The starting design is a 67-residue minibinder that sits with three strands against its target, a low copy number virion structural protein from bacteria (possibly a single domain of it).

Target: MFQTTYLAGGRLDAPFYPTRSTPYIKGDAMYSTAANVDTLEYTLPTDMEFHAISVSSSIYEIDDKWSLIVNGTTICEDIYTKDLPEGISLMSYMQLAAGSKIVFQFHNQGILDKQVWIALQFLK

Starting binder: HDDRPLFVRVSLLYKDKDGRTNFRVISIKMPPGEDEDDAFDEGMRIFREYERKYRDVYLESILIYRQ

Predicted starting complex, target first:
């Protein structure tokens, strides 16, 4: 696979640096039906910093994509899958209070049903 | 000669109208026949749209790949 990346450098404003140090990973899974959007939801049981998600599916179809919404704000929009497990690391650590909601939506744009797995990565 | 679809992923930070900093990642599958320069221009177009709408827009990256 050939890949080209263009990066813009610079410093981010605080509070994008972590204030916590204990890793916590929350996994979840769902079945995705062809031509549908299926949703996983996670409500934080305690204050945590969110910084990454990984997404994988049992079958690759080129038009499949996913979105991630945090407390009603879309932070990942229409992310096309790759023919291998992939994740997105944020350049920041989102400070989330207990009760915050993370919503994952998988948009099955193909003709095959498939299993989808996610892992949400936090510092607590 | 590579005919695989071309994708662009744009990662941004911006301040919304309430002054909160938001992170946004947007991915696009490019139409057939477009090249990496076209994909870069599309990524920049998205960035410029955010610059027109929001304050303190920071372009973190434009990722271009075929798959």
């Amino acid at each position: 696979m050939f890949q080209t990346t263009y990066l813009a450098g610079g410093r981010l404003d605080a509070p994008f640096y972590p204030t916590r140090s204990t890793p916590y990973i929350k996994g979840d899974a769902m079945y995705s039906t062809a031509a549908n959007v299926d949703t996983l939801e996670y409500t934080l049981p305690t204050d945590m910093e969110f910084h990454a998600i990984s997404v994988s599916s049992s079958i690759y179809e080129i038009d499949d994509k996913w979105s991630l919404i945090v407390n009603g704000t879309t932070i990942c929009e229409d992310i096309y899958t790759k023919d291998l497990p992939e994740g997105i690391s944020l350049m920041s650590y989102m400070q989330l209070a207990a009760g915050s909601k993370i919503v994952f939506q998988f948009h099955n744009q193909g003709i095959l049903d498939k299993q989808v797995w996610i892992a949400l990565q936090f510092l607590k | 000669h590579d005919d695989r679809p071309l994708f662009v992923r744009v990662s941004l930070l911006y301040k919304d109208k309430d002054g909160r900093t938001n992170f946004r990642v947007i991915s696009i599958k490019m139409p057939p026949g477009e090249d990496e320069d076209d994909a870069f221009d599309e990524g920049m177009r998205i960035f410029r749209e955010y610059e027109r709408k929001y304050r303190d827009v920071y372009l973190e990256s434009i990722l271009i790949y075929r798959q």

The binder's second strand pairs, backbone to backbone, with target Ile75 and Glu77, and its third with target Thr4 and Tyr6. Side chains from the first strand reach target Ile62, Tyr80 and Ile88. Every structure and outcome here is computed, and none has been measured. Each variant is built on the best design so far, the incumbent, and compared with it.

## Ser61Ile

Q: Binder Ser61, on the third strand, only grazes target Tyr6 and Leu7. What does isoleucine do here?

A: The variant scores about level, so the starting design stays. Ile61 rests against target Thr5, but binder Gln67 loses contacts with target Tyr60 and Asp83, perhaps offsetting the gain.

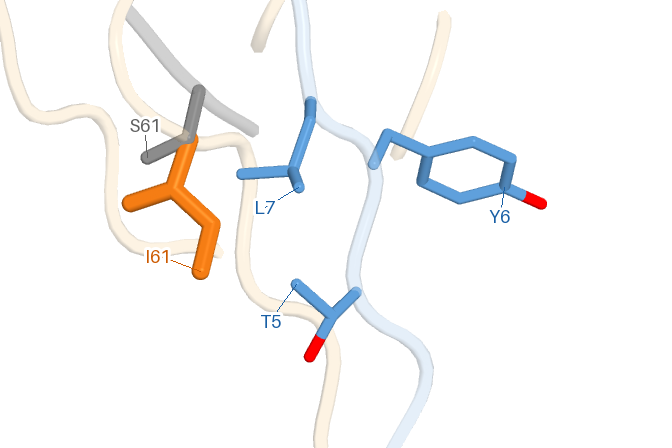
Ser61Ile, with the old side chain gray, the new one orange, and target Thr5, Tyr6 and Leu7 blue. Each close-up shows one of several predicted models, with close polar atoms joined by dashes; the discussion ignores those that don't recur across predictions.

## Ser27Tyr

Q: On the second strand, binder Ser27 pairs with the backbone of target Glu77 and touches Ile79. How does tyrosine fare?

A: It is expected to hurt. The binder can no longer be placed reliably, possibly because the ring crowds the paired strands.

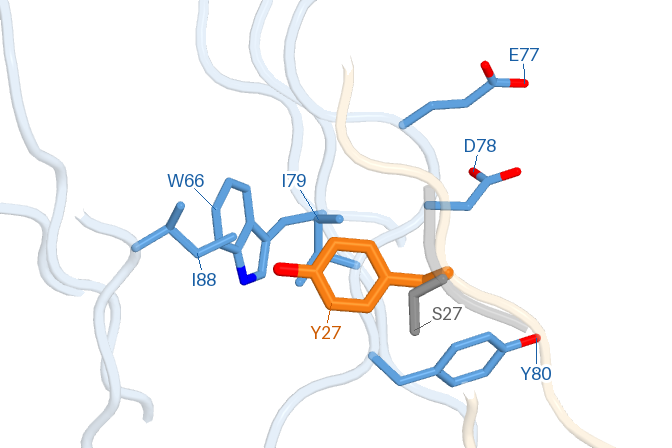
Ser27Tyr overlaid on the earlier pose, near target Glu77, Ile79 and Tyr80.

## Val25Ala

Q: Binder Val25, also on the second strand, makes backbone hydrogen bonds to target Ile75 and Glu77 and contacts Cys76, Ile79 and Ile88. What happens with alanine?

A: The modelled interface improves, and this becomes the incumbent. Ala25 keeps only the backbone bonds, while binder Arg9 now reaches target Ile79 and binder Phe23 reaches target Ile88. A smaller side chain may let these neighbors settle closer.

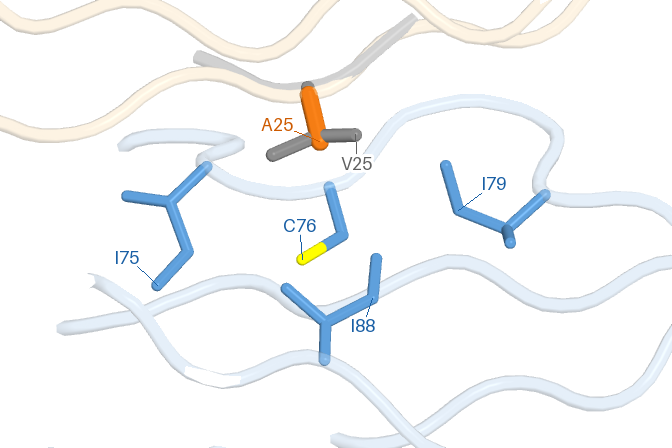
Val25Ala among target Ile75, Cys76, Ile79 and Ile88.

## Leu63Asp

Q: Binder Leu63, on the third strand, lies against target Gln3. What follows from a mutation to aspartate?

A: The variant scores below the incumbent, and its position on the target is uncertain. Such a short side chain may bring a charge into the interface without reaching a partner.

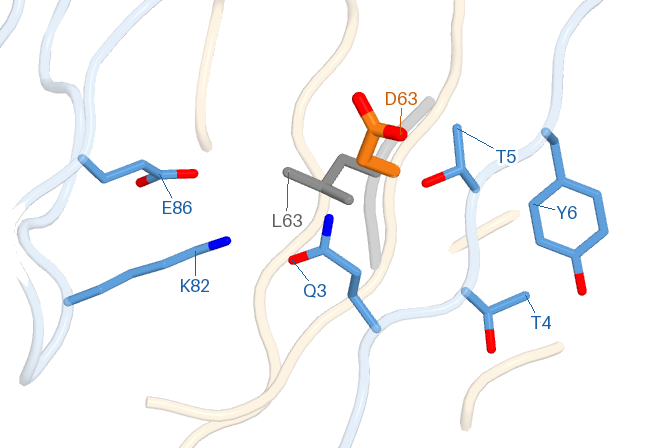
Leu63Asp overlaid on the earlier pose, near target Gln3, Lys82 and Glu86.

## Phe7Met

Q: Binder Phe7, on the first strand, contacts target Ile62 and Tyr80. How does methionine compare?

A: Predicted affinity decreases sharply, and no dependable pose emerges. A flexible chain probably cannot replace the ring's broad, flat surface.

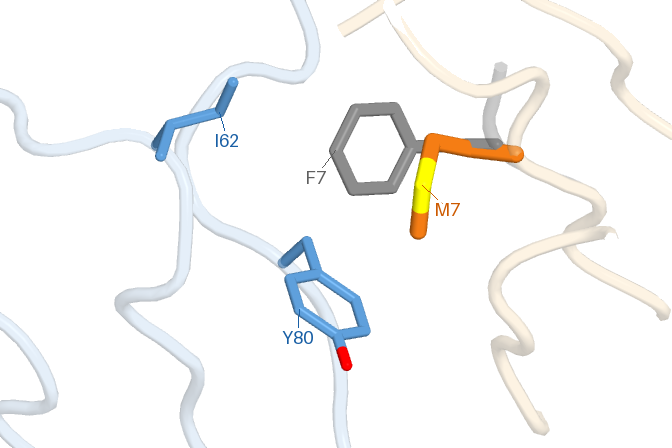
Phe7Met beside target Ile62 and Tyr80.

## Glu60Gln

Q: Binder Glu60, on the third strand, rests on target Met91. What does glutamine change?

A: It is predicted to stabilize the complex and is carried forward. Gln60 hydrogen-bonds to the backbone of target Leu90. An amide can donate a hydrogen bond where a carboxylate cannot, and being neutral likely suits this nonpolar patch.

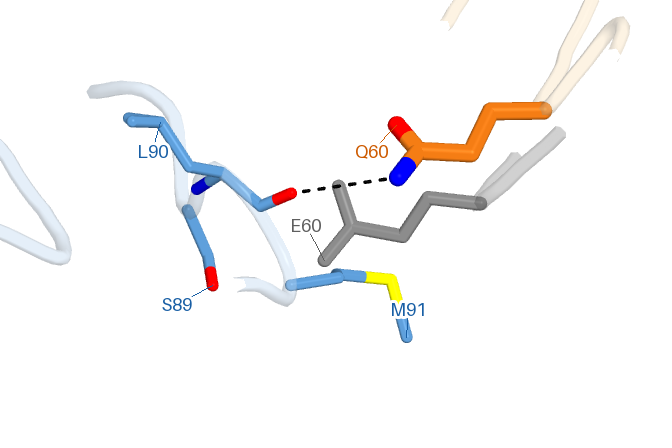
Glu60Gln with target Ser89, Leu90 and Met91.

## Leu59Tyr

Q: Neighboring binder Leu59 has no consistent contact with the target. What about tyrosine?

A: Predicted affinity is essentially unchanged, so leucine stays. Tyr59 meets target Thr5 and Met91, while binder Gln60 trades its bond to target Leu90 for backbone pairing with Tyr6. The gains and the loss may cancel.

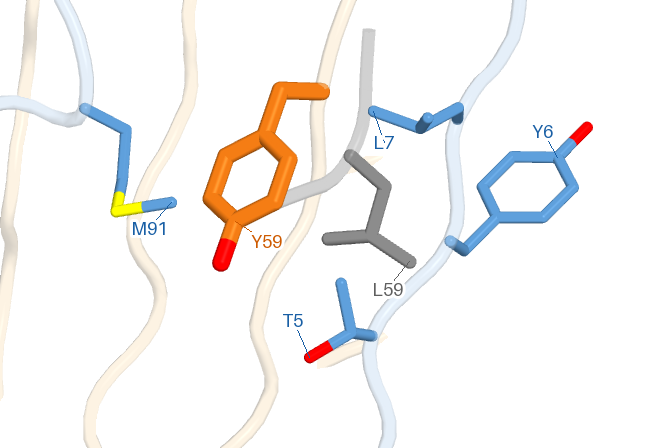
Leu59Tyr near target Thr5 and Met91, with the old binder overlaid on the new pose.

## Phe47Tyr

Q: Phe47, in the binder's helix, makes no lasting target contact. What is the effect of tyrosine?

A: The variant roughly ties with the incumbent and is not kept. Tyr47 finds no target partner either.

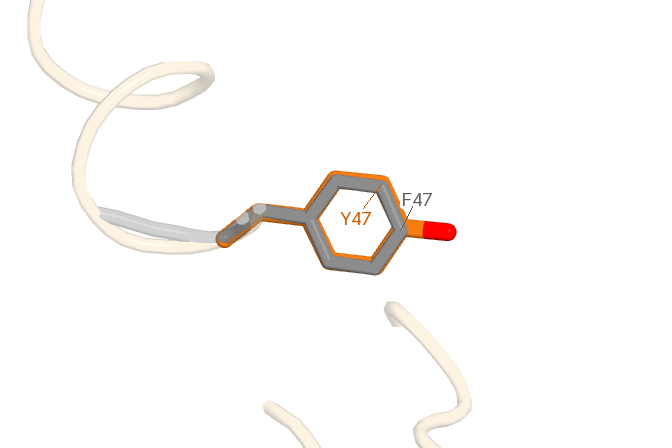
Phe47Tyr, with the old binder overlaid on the new pose.

## Arg9Tyr

Q: Binder Arg9, on the first strand, lies across target Ile79 and Ile88. How does tyrosine do there?

A: The modelled interface deteriorates. Tyr9 touches both isoleucines, but the binder shifts: its Tyr65 loses a hydrogen bond to target Tyr80, and its Asp56 nears the like-charged target Asp13. These costs may outweigh a salt bridge gained between binder Lys15 and that same Asp13.

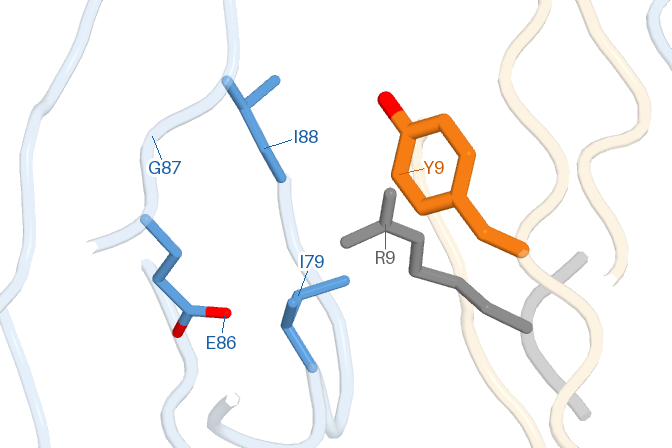
Arg9Tyr with target Ile79, Glu86 and Ile88.

## Ala25Arg

Q: Binder Ala25 holds target Ile75 and Glu77 through its backbone alone. What if it becomes arginine?

A: This is predicted to destabilize the complex severely, leaving no trustworthy pose. Given that alanine also outscores valine, space here appears tight.

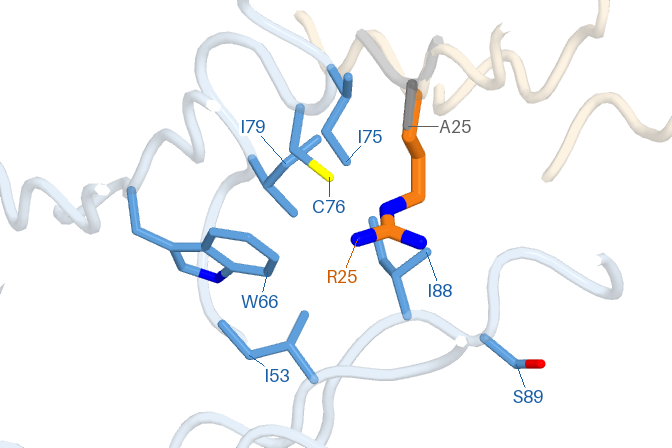
Ala25Arg overlaid on the earlier pose, among target Ile75, Cys76, Ile79 and Ile88.

## Ser27Phe

Q: Binder Ser27 still pairs with target Glu77 and touches Ile79. What does phenylalanine do?

A: It scores far below the incumbent, with the binder's placement unresolved. As with tyrosine, bulk is the likely problem.

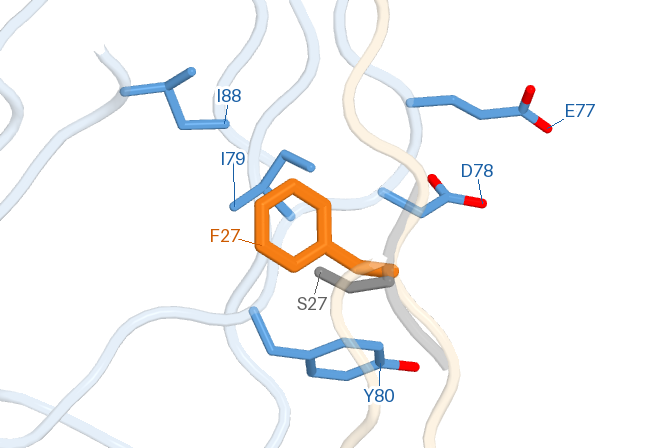
Ser27Phe overlaid on the earlier pose, beside target Glu77, Ile79 and Tyr80.

## Arg24Pro

Q: Binder Arg24, on the second strand, hydrogen-bonds to the backbone of target Thr74, touches Ile75 and forms a salt bridge with Glu77. How does proline fare?

A: Predicted affinity decreases steeply, and no clear binding arrangement remains. Proline removes the charge and probably distorts the pairing strand, though the two effects cannot be separated here.

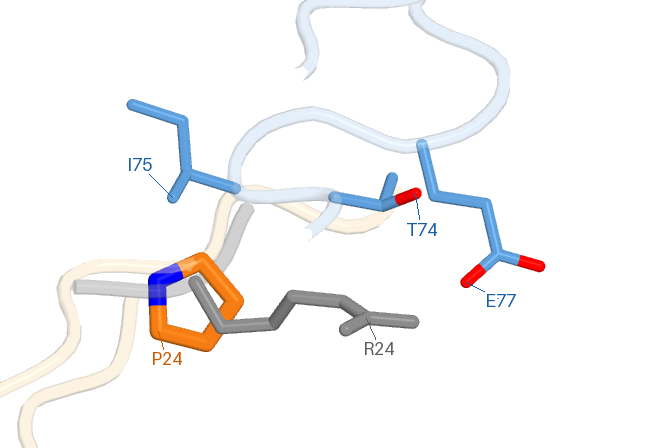
Arg24Pro overlaid on the earlier pose, with target Thr74, Ile75 and Glu77.

## Ser27Thr

Q: What happens when binder Ser27, against target Glu77 and Ile79, becomes threonine?

A: The mutation is expected to hurt greatly, and the pose is in doubt. Threonine keeps the hydroxyl, so even one extra methyl group near the backbone seems too much.

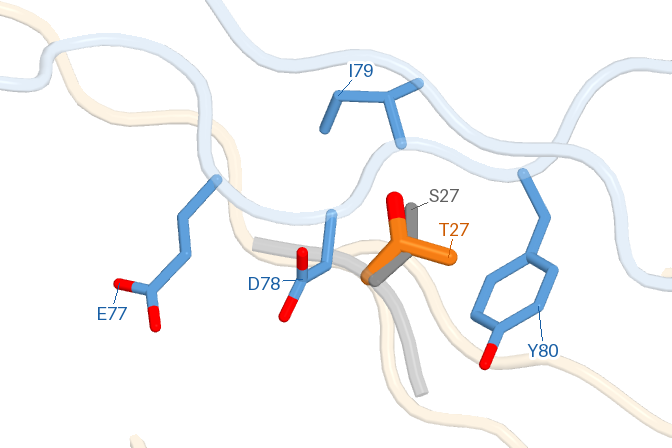
Ser27Thr overlaid on the earlier pose, along target Glu77 through Tyr80.

## Phe23Leu

Q: Binder Phe23, on the second strand, nestles against target Ile75, Ile88 and Leu90. How does leucine compare?

A: The modelled interface deteriorates badly, with no reliable placement. Leucine is also hydrophobic, but may be too small to span this patch.

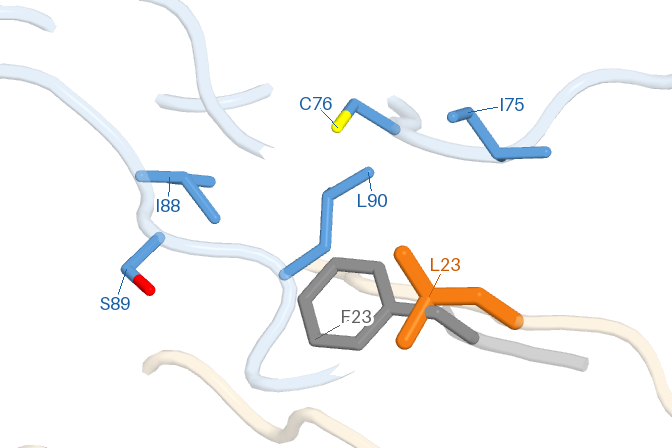
Phe23Leu among target Ile75, Ile88 and Leu90.

## Phe7Leu

Q: What does leucine do in place of binder Phe7, which touches target Ile62 and Tyr80?

A: The variant scores far below the incumbent. The pose shifts, Leu7 keeps only target Tyr80, and binder Pro5 also loses target Ile62. Together with the methionine result, this suggests that the ring is needed to bridge both residues.

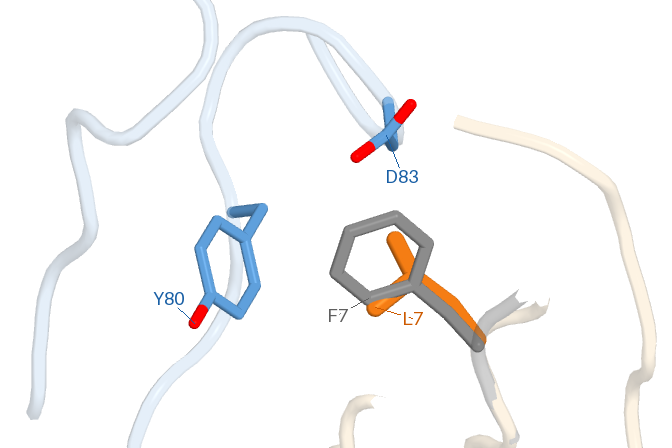
Phe7Leu near target Tyr80 and Asp83, with the old binder overlaid on the new pose.

## Lys15Glu

Q: Binder Lys15, on the first strand, forms a salt bridge with target Asp13 in the starting design but has no regular partner in the incumbent. What does glutamate change?

A: Predicted affinity holds about steady, and lysine stays. Glu15 also lacks a stable contact, which probably explains why reversing the charge matters little.

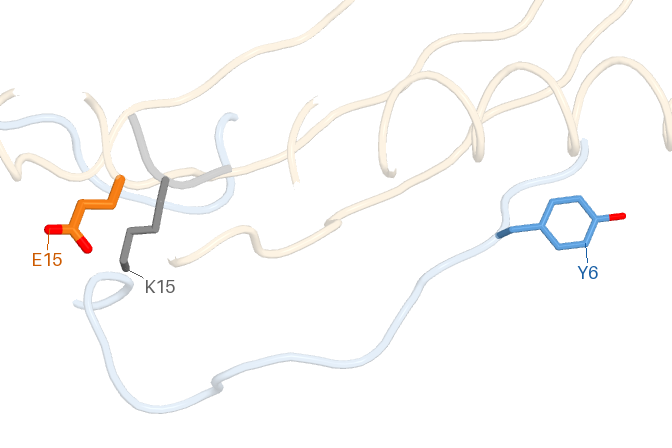
Lys15Glu with target Tyr6.

## Tyr65Trp

Q: Binder Tyr65, on the third strand, hydrogen-bonds to the backbone of target Tyr80 and leans on Lys82. What about tryptophan?

A: It is expected to help and joins the incumbent. Trp65 keeps the Lys82 contact without the hydrogen bond, while binder Ser27 exchanges its contact with target Ile79 for bonds to the backbone of Asp78 and Tyr80. The larger ring may subtly reseat the binder.

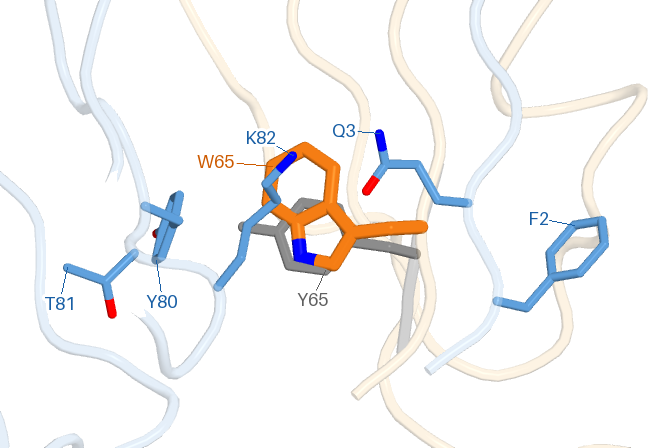
Tyr65Trp beside target Tyr80, Thr81 and Lys82.

## Ser27Arg

Q: Binder Ser27 now bonds to the backbone of target Glu77, Asp78 and Tyr80. What follows from arginine?

A: The mutation is predicted to destabilize the complex strongly, and no convincing pose is found. Arginine presumably neither fits nor reproduces the hydroxyl's short-range bonds.

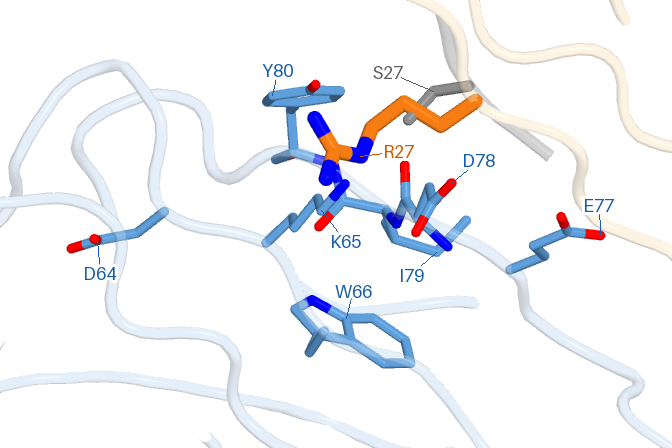
Ser27Arg overlaid on the earlier pose, near target Trp66, Glu77, Asp78 and Tyr80.

## Leu63Glu

Q: Binder Leu63 now touches target Gln3 and Lys82. How does glutamate fare?

A: Predicted affinity increases, making this the incumbent. Glu63 forms a salt bridge with target Lys82, despite the like-charged Glu86 nearby, and binder Gln60 switches its hydrogen bonding from target Leu90 to Ser89 and Met91. Glutamate's extra methylene may supply the reach that aspartate lacks, although aspartate is tested in an earlier incumbent.

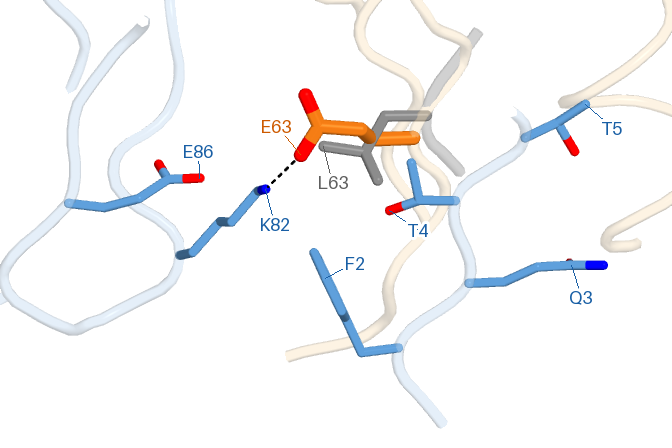
Leu63Glu with target Gln3, Lys82 and Glu86.

## What the target asks of a binder

The best design overall carries Val25Ala, Glu60Gln, Leu63Glu and Tyr65Trp. It scores far above the start, and its interface is predicted with confidence.

Final binder: HDDRPLFVRVSLLYKDKDGRTNFRAISIKMPPGEDEDDAFDEGMRIFREYERKYRDVYLQSIEIWRQ

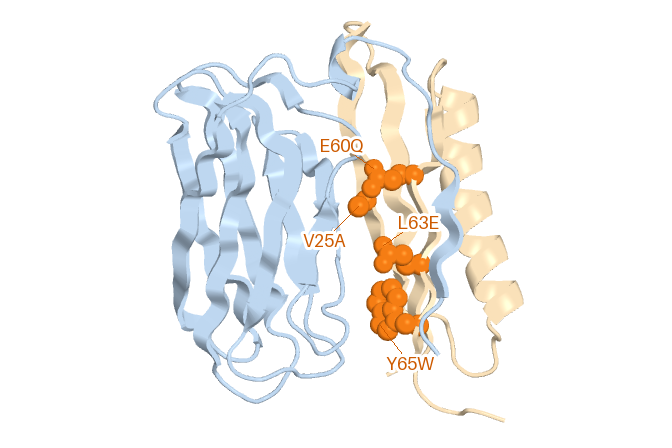
The final complex, with the target pale blue, the binder pale orange and the mutated side chains as orange spheres.

The predictions favor a binder strand paired with target Ile75 and Glu77, with alanine at binder position 25 and serine at 27, and with binder Arg24 adding a salt bridge to target Glu77. They favor aromatic rings on either side: binder Phe7 against target Ile62 and Tyr80, and binder Phe23 against target Ile88 and Leu90. On the binder's third strand, they prefer a neutral amide at 60 for the target backbone around Met91, with glutamate at 63 and tryptophan at 65 beside target Lys82.

The binder changes they argue against are added bulk at 25 or 27, proline in the pairing strand, aliphatic replacements for Phe7 or Phe23, tyrosine at 9 and aspartate at 63. The mutations tried at binder positions 15, 47, 59 and 61 make little predicted difference.